Substitutions in an antibody Fv against an ADF-H domain

Target, an ADF-H domain-containing protein from Bilateria: MALNVKVCEIDPDLKKKLKEFRFRKSHNNAAVIMKIDRAKQLVHLDEILEDINVDQLRESLPDHQPRFVVYSYKLDHDDGRISYPLCFIFITPPDCKPELQMMYAGTKLSLVKEADLTKVFEIRLLEELTEEWLHEKLGKR

Starting Fv: VH: QVQLVQSGAEVKKPGASVKVSCKAFGYTFTKRRIHWVRQAPGQGLEWVGWIQPKSGRTNYAQKFQGRVTMTRDTSISTAYMELSRLRSDDTAVYYCARAKSSPTKLEIWGQGTMVTVSS VL: DIQMTQSPSSVSASVGDRVTIACRASESIFDDLNWYQQRPGKAPQLLIYAANYLQSGVPSRFSGSGSGTDFTLTINSLQPEDFATYYCQQSRGRRGTFGGGTKLEIK

Co-folded model of the target and the binder:
């Protein structure tokens, strides 16, 4: 278990994409999906999705592999305000390969720090990724 | 027993259209993308595109943009690929395949549908 | 689109031999590479995913290696049932481009 557990490096291209995504001017639901290259011990961009609701995001994620996601979600507040919180979502399916689980877990903190995000959530089962769940995590009543 | 069963062979003339069906069994049809891959006689595999059955969203290889339309009917767990303005080099076996643990990991394949385009 | 180049286009080998098949991507695909086996008259079957993970039910004589642009499928101790055509597929992004294939002939 301790063998092969390393904090993966962050692809410079991914660093650039995360910075661009954080400061984007667009007002839409969008996601940055990230994955680890085991051989290179490198977290890199998997896919950027535009105009994607929570259900469509869930459909774009694998059942049996971990992923990191930064999701810009259009949140309609009860008082009529609209905001676009950035959520870091770590998906950790229980039946994925243990070495992969350890690499993702070891890398999470540095990637959250690089993304400069405070809304950090973890999901073990993809069916948990729902708009209702997200509203609960974001504190919407 | 996860299975994809395709419609039978078709013979078409140049300029016509063909619509191949792919019926899914043994899993929740809406949870997985269906890919279409073709293979001309004696040739390699060529990716055509995919459809996400729940949303109906599609992604086509650039070569097929404007000629291919992928649809589905979730009530009968069936995906469709329609190819229009057929030409002789569209002669191929057309496979549907299901992705599972990643969007392009094609674990389950249909038996293939031979489409022959001849004058 | 990412282009996938396989070599050789065909190879002849004897039962018991070690065979190596190469696949090259036109740009880095990290470890997002799958290998498929297609026997004559049959649909392709997945052998290896994520460059080196064996699909369930695939014999251990099959192995994959590589990351980035250069990938290898190796068959140790070739068996008669391994006579087939082998395809690599990049699985990066939303497209699934195949290599041109390598026909393995047993003699």
């Amino acid at each position: 278990m301790a063998l092969n557990v390393k904090v993966c490096e962050i692809d410079p291209d991914l660093k650039k994409k995360l910075k661009e995504f954080r400061f984007r001017k667009s007002h839409n639901n969008a996601a940055v999906i990230m994955k680890i290259d085991r051989a290179k011990q490198l977290v890199h961009l998997d896919e950027i999705l535009e105009d994607i609701n929570v259900d469509q995001l869930r459909e774009s994620l694998p059942d049996h592999q971990p992923r990191f996601v930064v999701y810009s979600y259009k949140l309609d507040h009860d008082d009529g305000r609209i905001s676009y919180p950035l959520c870091f979502i770590f998906i950790t399916p229980p039946d994925c390969k243990p070495e992969l689980q350890m690499m993702y877990a070891g890398t999470k903190l540095s990637l959250v720090k690089e993304a400069d995000l405070t809304k950090v959530f973890e999901i073990r089962l993809l069916e948990e990724l729902t708009e209702e769940w997200l509203h609960e995590k974001l504190g919407k009543r | 027993q996860v299975q994809l069963v395709q419609s039978g062979a078709e013979v078409k003339k140049p300029g016509a259209s063909v619509k191949v069906s792919c019926k899914a069994f043994g899993y929740t049809f809406t949870k997985r993308r269906i890919h279409w891959v073709r293979q001309a006689p004696g040739q390699g595999l060529e990716w055509v595109g995919w459809i996400q059955p729940k949303s109906g969203r599609t992604n086509y290889a650039q070569k097929f943009q404007g000629r291919v339309t992928m649809t589905r009917d979730t009530s009968i767990s069936t995906a469709y690929m329609e190819l229009s303005r057929l030409r002789s080099d569209d002669t191929a076996v057309y496979y549907c395949a299901r992705a599972k643990s990643s969007p392009t990991k094609l674990e389950i394949w249909g038996q293939g549908t031979m489409v022959t385009v001849s004058s | 689109d990412i282009q996938m180049t396989q070599s050789p286009s065909s190879v002849s080998a004897s039962v018991g031999d070690r065979v190596t098949i190469a696949c090259r991507a036109s740009e880095s695909i990290f470890d997002d590479l799958n290998w498929y086996q297609q026997r004559p008259g049959k649909a392709p079957q997945l052998l290896i995913y994520a460059a080196n993970y064996l699909q369930s039910g695939v014999p251990s004589r099959f192995s994959g290696s590589g990351s980035g642009t250069d990938f290898t499928l190796t068959i140790n101790s070739l068996q008669p049932e391994d006579f087939a055509t082998y395809y690599c597929q990049q699985s990066r992004g939303r497209r699934g481009t195949f290599g041109g294939g390598t026909k393995l002939e047993i003699k």

Binder residues carry the prefix H: for the heavy chain or L: for the light chain, and unprefixed residues, such as H44 and L45, belong to the target. Numbering is sequential along each chain and follows no antibody scheme. All structures and outcomes here come from computation, and none from experiment.

The site is rich in charged residues. In the starting model, the light chain lies across strand residues K35, D37, L42, H44, L45 and E47 and reaches R38 in a helix and K97 in a loop. The heavy chain meets R58 and E59 in a helix and D63 and H64 in the loop that follows.

Step 1. For the variant with K to I at position H:105, in CDR-H3, the predicted affinity improves greatly. Neither side chain makes a lasting contact with the target, so the contacts do not explain the gain. Replacing a flexible cation with a branched hydrophobic residue might influence how the loop sits, but that is conjecture. H:I105 is carried forward.

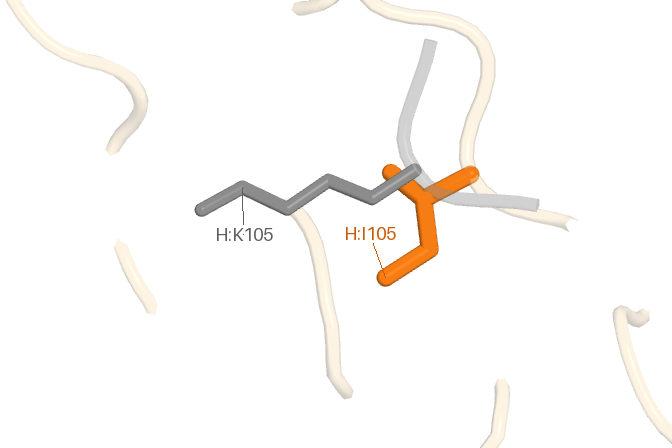
K to I at position H:105, with the old side chain gray and the new one orange; target residues, blue in close-ups, are too distant to be drawn here. In every panel, a dashed line is a polar contact in that particular model; the text follows the consensus of the predictions, so the two can differ.

Step 2. Judged against the best design so far, Y to W at position L:53, in CDR-L2, confers improved predicted binding. The tyrosine hydrogen-bonds to R38 and rests against R38 and K97. Tryptophan gives up the hydrogen bond, keeps both packing partners and also reaches L100. The wider nonpolar surface of the indole probably outweighs the lost bond. L:W53 is kept.

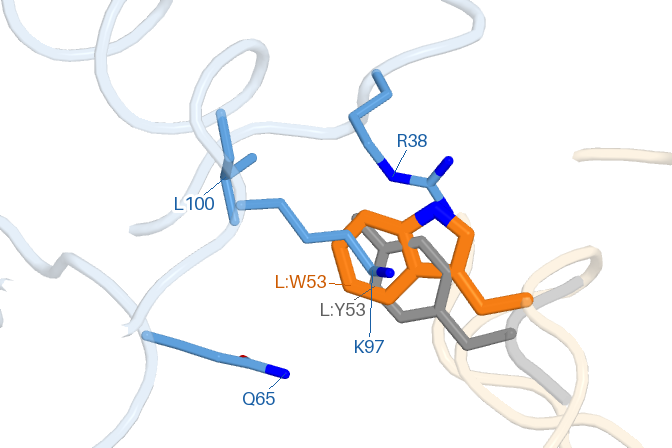
Y to W at position L:53, with target residues R38, Q65, K97 and L100.

Step 3. For the binder carrying R to S at position L:94, in CDR-L3, the modelled association is on par with the best design so far. Arginine lies against E47 and forms a salt bridge with it, whereas serine offers the same carboxylate a hydrogen bond. The charge pair seems to bring little net benefit. L:R94 stays.

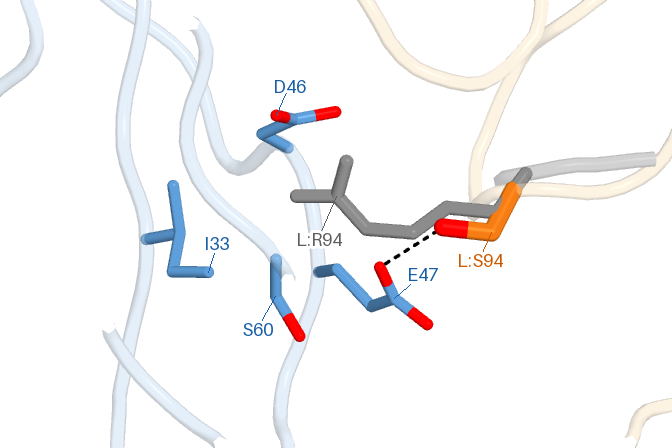
R to S at position L:94, with target residues I33, D46, E47 and S60.

Step 4. A to E at position L:50, in CDR-L2, is expected to leave affinity about the same. The hydrogen bond from this residue's backbone to R38 persists, and glutamate adds a salt bridge with K35 and a hydrogen bond to Q65. The cost of stripping water from a carboxylate may cancel what these contacts provide. L:A50 stays.

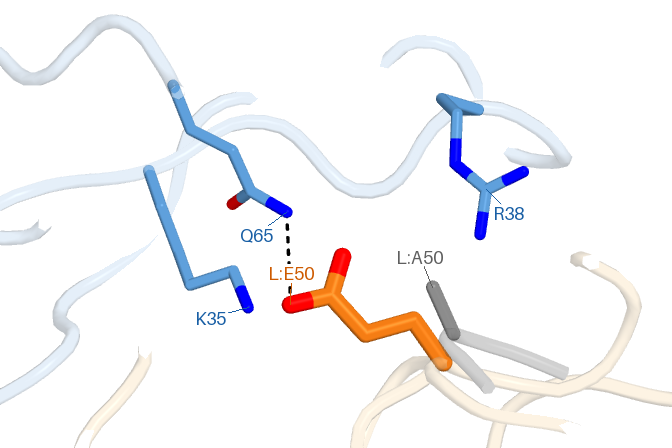
A to E at position L:50, with target residues K35, R38 and Q65.

Step 5. If R to H at position H:32, in CDR-H1, is engineered into this binder, the target is predicted to find it a looser partner. Arginine forms a salt bridge with D63 in the target loop. Histidine, shorter and mostly neutral, finds no stable partner, so the missing charge pair is the likely cause. The substitution is dropped.

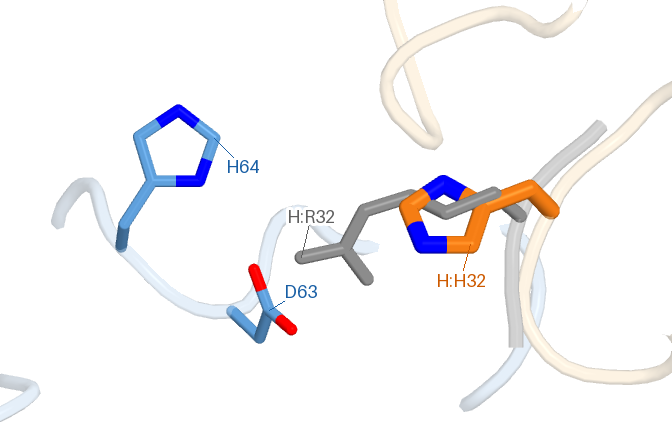
R to H at position H:32, with target residues D63 and H64.

Step 6. What is modelled here is R to L at position L:92, in CDR-L3, and it appears to impair binding severely. Arginine hydrogen-bonds to H44 and to the backbone of L45, while leucine only grazes H44, L45 and D46. This stretch of strand seems to call for a hydrogen-bond donor, which a hydrocarbon side chain cannot supply. L:R92 stays.

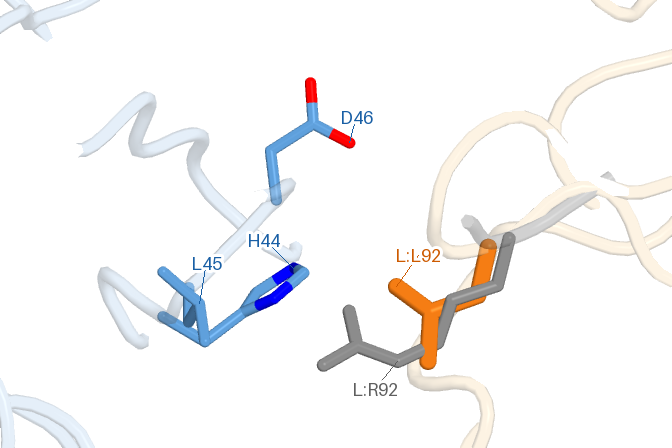
R to L at position L:92, with target residues H44, L45 and D46.

Step 7. For the variant with P to E at position H:103, in CDR-H3, the computed affinity improves. Proline has no persistent target contact, but glutamate forms salt bridges with both K35 and R67. Elsewhere, H:S102 gains a hydrogen bond to the backbone of L61, and L:R94 loses its packing against E47 and comes near the like charge of R67. Pairing an acid with these basic strand residues plausibly drives the gain, though freeing the loop from proline may also help. H:E103 joins H:I105 and L:W53 in the best design so far.

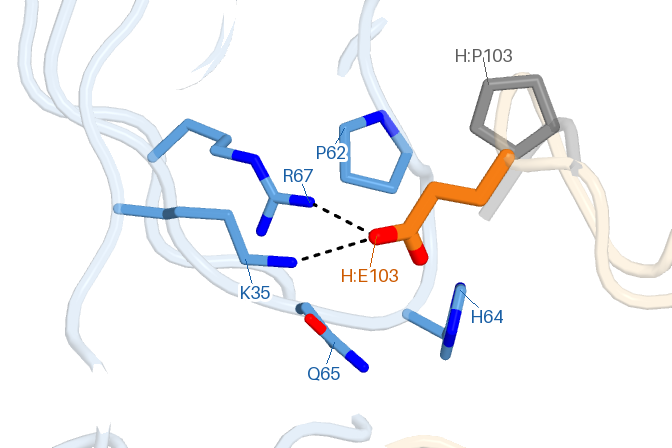
P to E at position H:103, with target residues K35, P62, H64, Q65 and R67.

Step 8. Judged against the best design so far, E to K at position H:103 confers diminished predicted binding. The charge reversal trades the salt bridges with K35 and R67 for others with D46 and E47, and puts a positive charge near R67. L:R94 loses its bonds to D46 and the S60 backbone, along with its proximity to R67. Meanwhile L:D31 gains a salt bridge with K35, and L:Y49 settles against H64. Lysine may be repelled by R67 and may compete with L:R94 for the same acids. H:E103 stays.

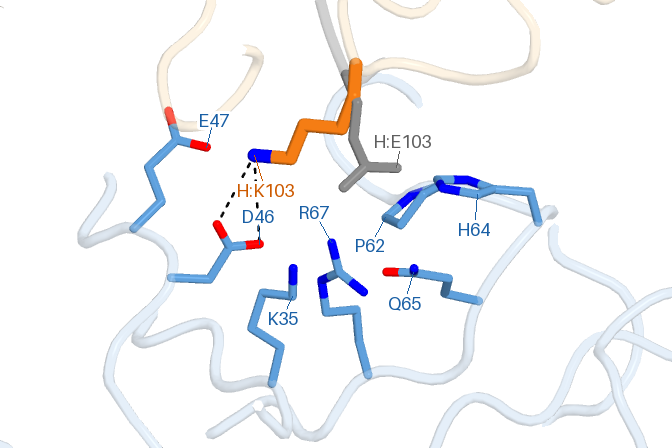
E to K at position H:103, with target residues including K35, D46, E47 and R67.

Step 9. For the binder carrying F to L at position L:30, in CDR-L1, the modelled association is disfavored relative to the best design so far. Phenylalanine covers D37, L42 and H44, while leucine touches K35 and H44. H:E103 loses its salt bridge with K35 and gains a hydrogen bond to H64, and L:D31 leaves D37 and pairs with K35. The flat ring probably fits this strand surface better, although the rearranged charge pairs could share in the loss. L:F30 stays.

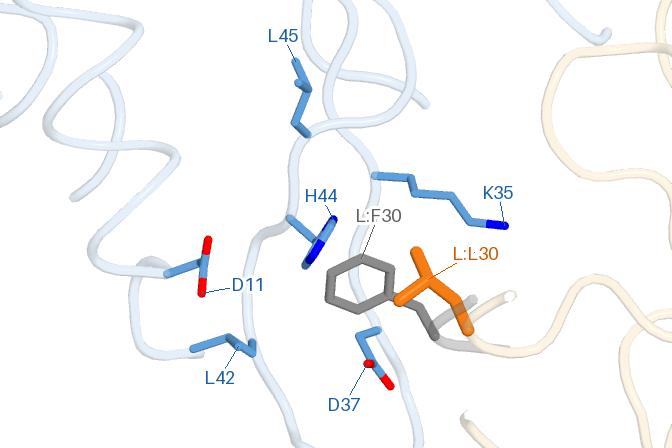
F to L at position L:30, with target residues including K35, D37, L42 and H44.

Step 10. R to H at position L:94 is expected to leave affinity essentially intact. In the current design, arginine forms salt bridges with D46 and E47 and hydrogen-bonds to the S60 backbone, but it also sits near the positive R67. Histidine hydrogen-bonds to E47 and lies against E47 and S60, and H:E103 gains a hydrogen bond to H64. Lost attraction and relieved repulsion may roughly balance. The substitution is not adopted.

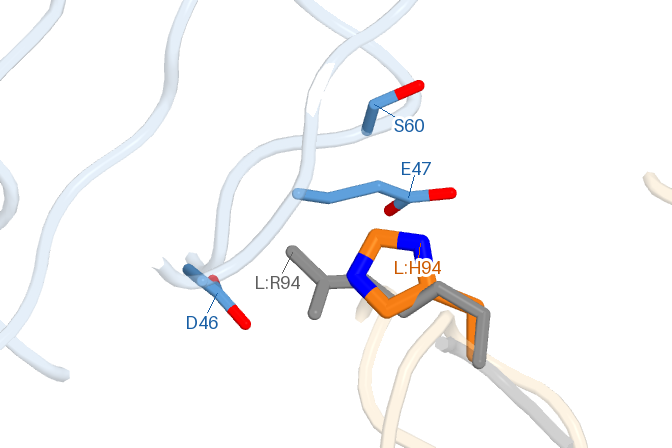
R to H at position L:94, with target residues D46, E47 and S60.

Step 11. With R to S at position L:92 built in, the binder is predicted to be a looser partner for the target. Arginine's hydrogen bond to the L45 backbone disappears, and serine holds no regular contact in its place. H:S102 also loses its bond to the L61 backbone. Serine can donate a hydrogen bond but is short, so together with the leucine result this suggests that the position needs both reach and polarity. L:R92 stays.

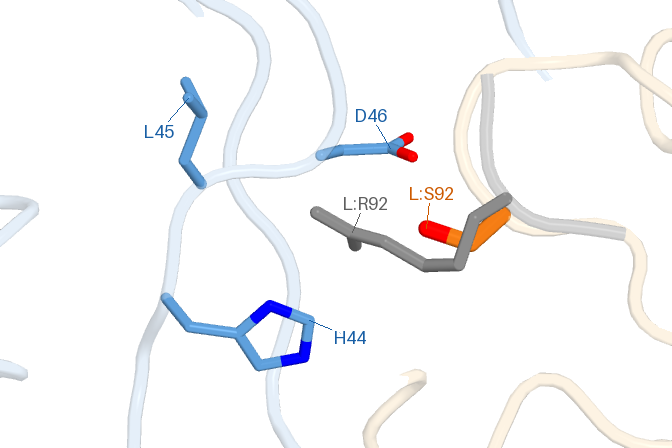
R to S at position L:92, with target residues H44, L45 and D46.

Step 12. The substitution modelled here is R to G at position L:94, and it appears to leave binding largely unaffected. Glycine keeps none of arginine's bonds to D46, E47 or the S60 backbone, and it also removes the charge near R67. With serine, histidine and glycine each about level with arginine, this side chain seems to contribute little overall, however well connected it looks. L:R94 stays.

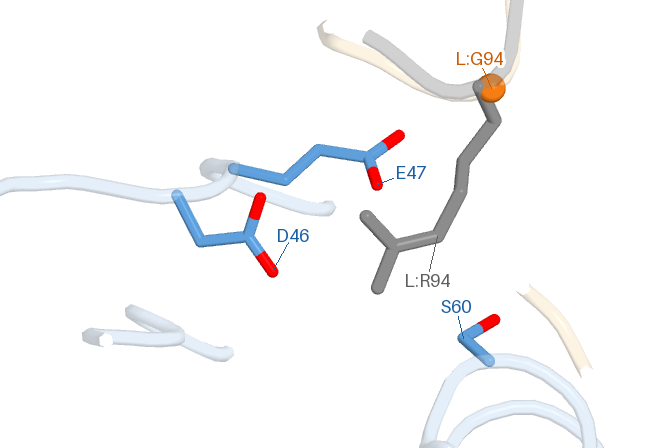
R to G at position L:94, with target residues D46, E47 and S60.

Step 13. For the variant with S to M at position H:101, in CDR-H3, the predicted affinity declines. Serine sits against P62 and hydrogen-bonds to the backbone of D63. Methionine spreads over P62, D63 and H64 without that bond, and L:R94 loses both its salt bridge with D46 and its proximity to R67. Extra nonpolar contact is apparently a poor exchange for a hydrogen bond to this largely polar loop. The substitution is dropped.

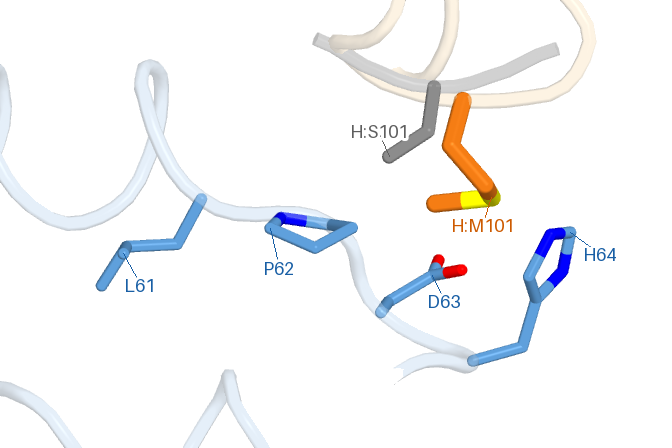
S to M at position H:101, with target residues L61, P62, D63 and H64.

Step 14. Judged against the best design so far, A to Y at position L:50 confers no clear change in computed binding. Tyrosine leans on Q65, the backbone hydrogen bond to R38 is lost, and H:R33 gains a hydrogen bond to the backbone of E59. These changes may offset each other. As with glutamate, a larger side chain finds new contacts without a net gain, and L:A50 stays.

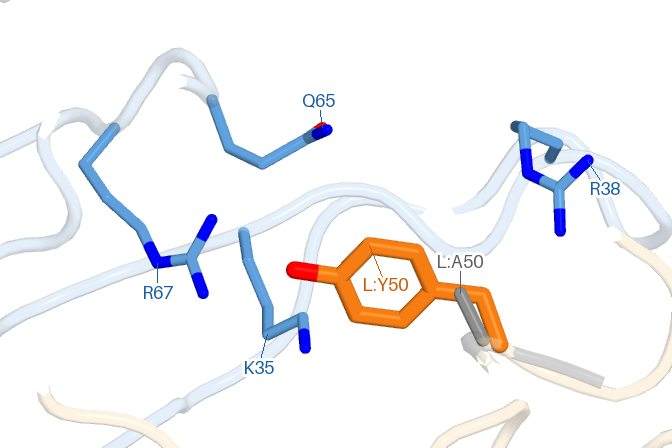
A to Y at position L:50, with target residues K35, R38, Q65 and R67.

The best design overall is the one from step 7, which combines K to I at position H:105, Y to W at position L:53 and P to E at position H:103. It is predicted to bind far better than the start, and its interface is modelled with confidence.

Final Fv: VH: QVQLVQSGAEVKKPGASVKVSCKAFGYTFTKRRIHWVRQAPGQGLEWVGWIQPKSGRTNYAQKFQGRVTMTRDTSISTAYMELSRLRSDDTAVYYCARAKSSETILEIWGQGTMVTVSS VL: DIQMTQSPSSVSASVGDRVTIACRASESIFDDLNWYQQRPGKAPQLLIYAANWLQSGVPSRFSGSGSGTDFTLTINSLQPEDFATYYCQQSRGRRGTFGGGTKLEIK

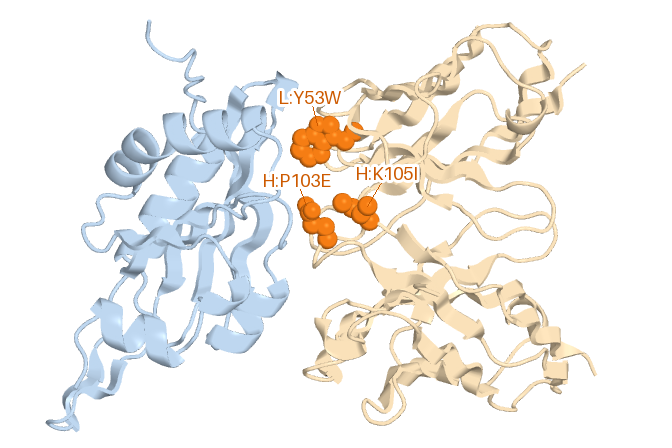
The whole final complex, with the target pale blue, the binder pale orange and the side chains that differ from the start as orange spheres.

On the light chain, the predictions favor aromatic rings at L:30, over D37, L42 and H44, and at L:53, where tryptophan spans R38, K97 and L100. They also favor a long hydrogen-bond donor at L:92, where arginine reaches the L45 backbone. On the heavy chain, they favor arginine at H:32 opposite D63, an acid at H:103 opposite K35 and R67, and a small polar residue at H:101 beside the D63 backbone. Isoleucine is strongly preferred to lysine at H:105, for reasons the contacts do not reveal.

The predictions argue against leucine or serine at L:92, leucine at L:30, histidine at H:32, a positive charge at H:103 and a long nonpolar side chain at H:101. Positions L:50 and L:94 tolerate every substitution tried without improving, so an added salt bridge on this charged surface does not by itself mean tighter predicted binding.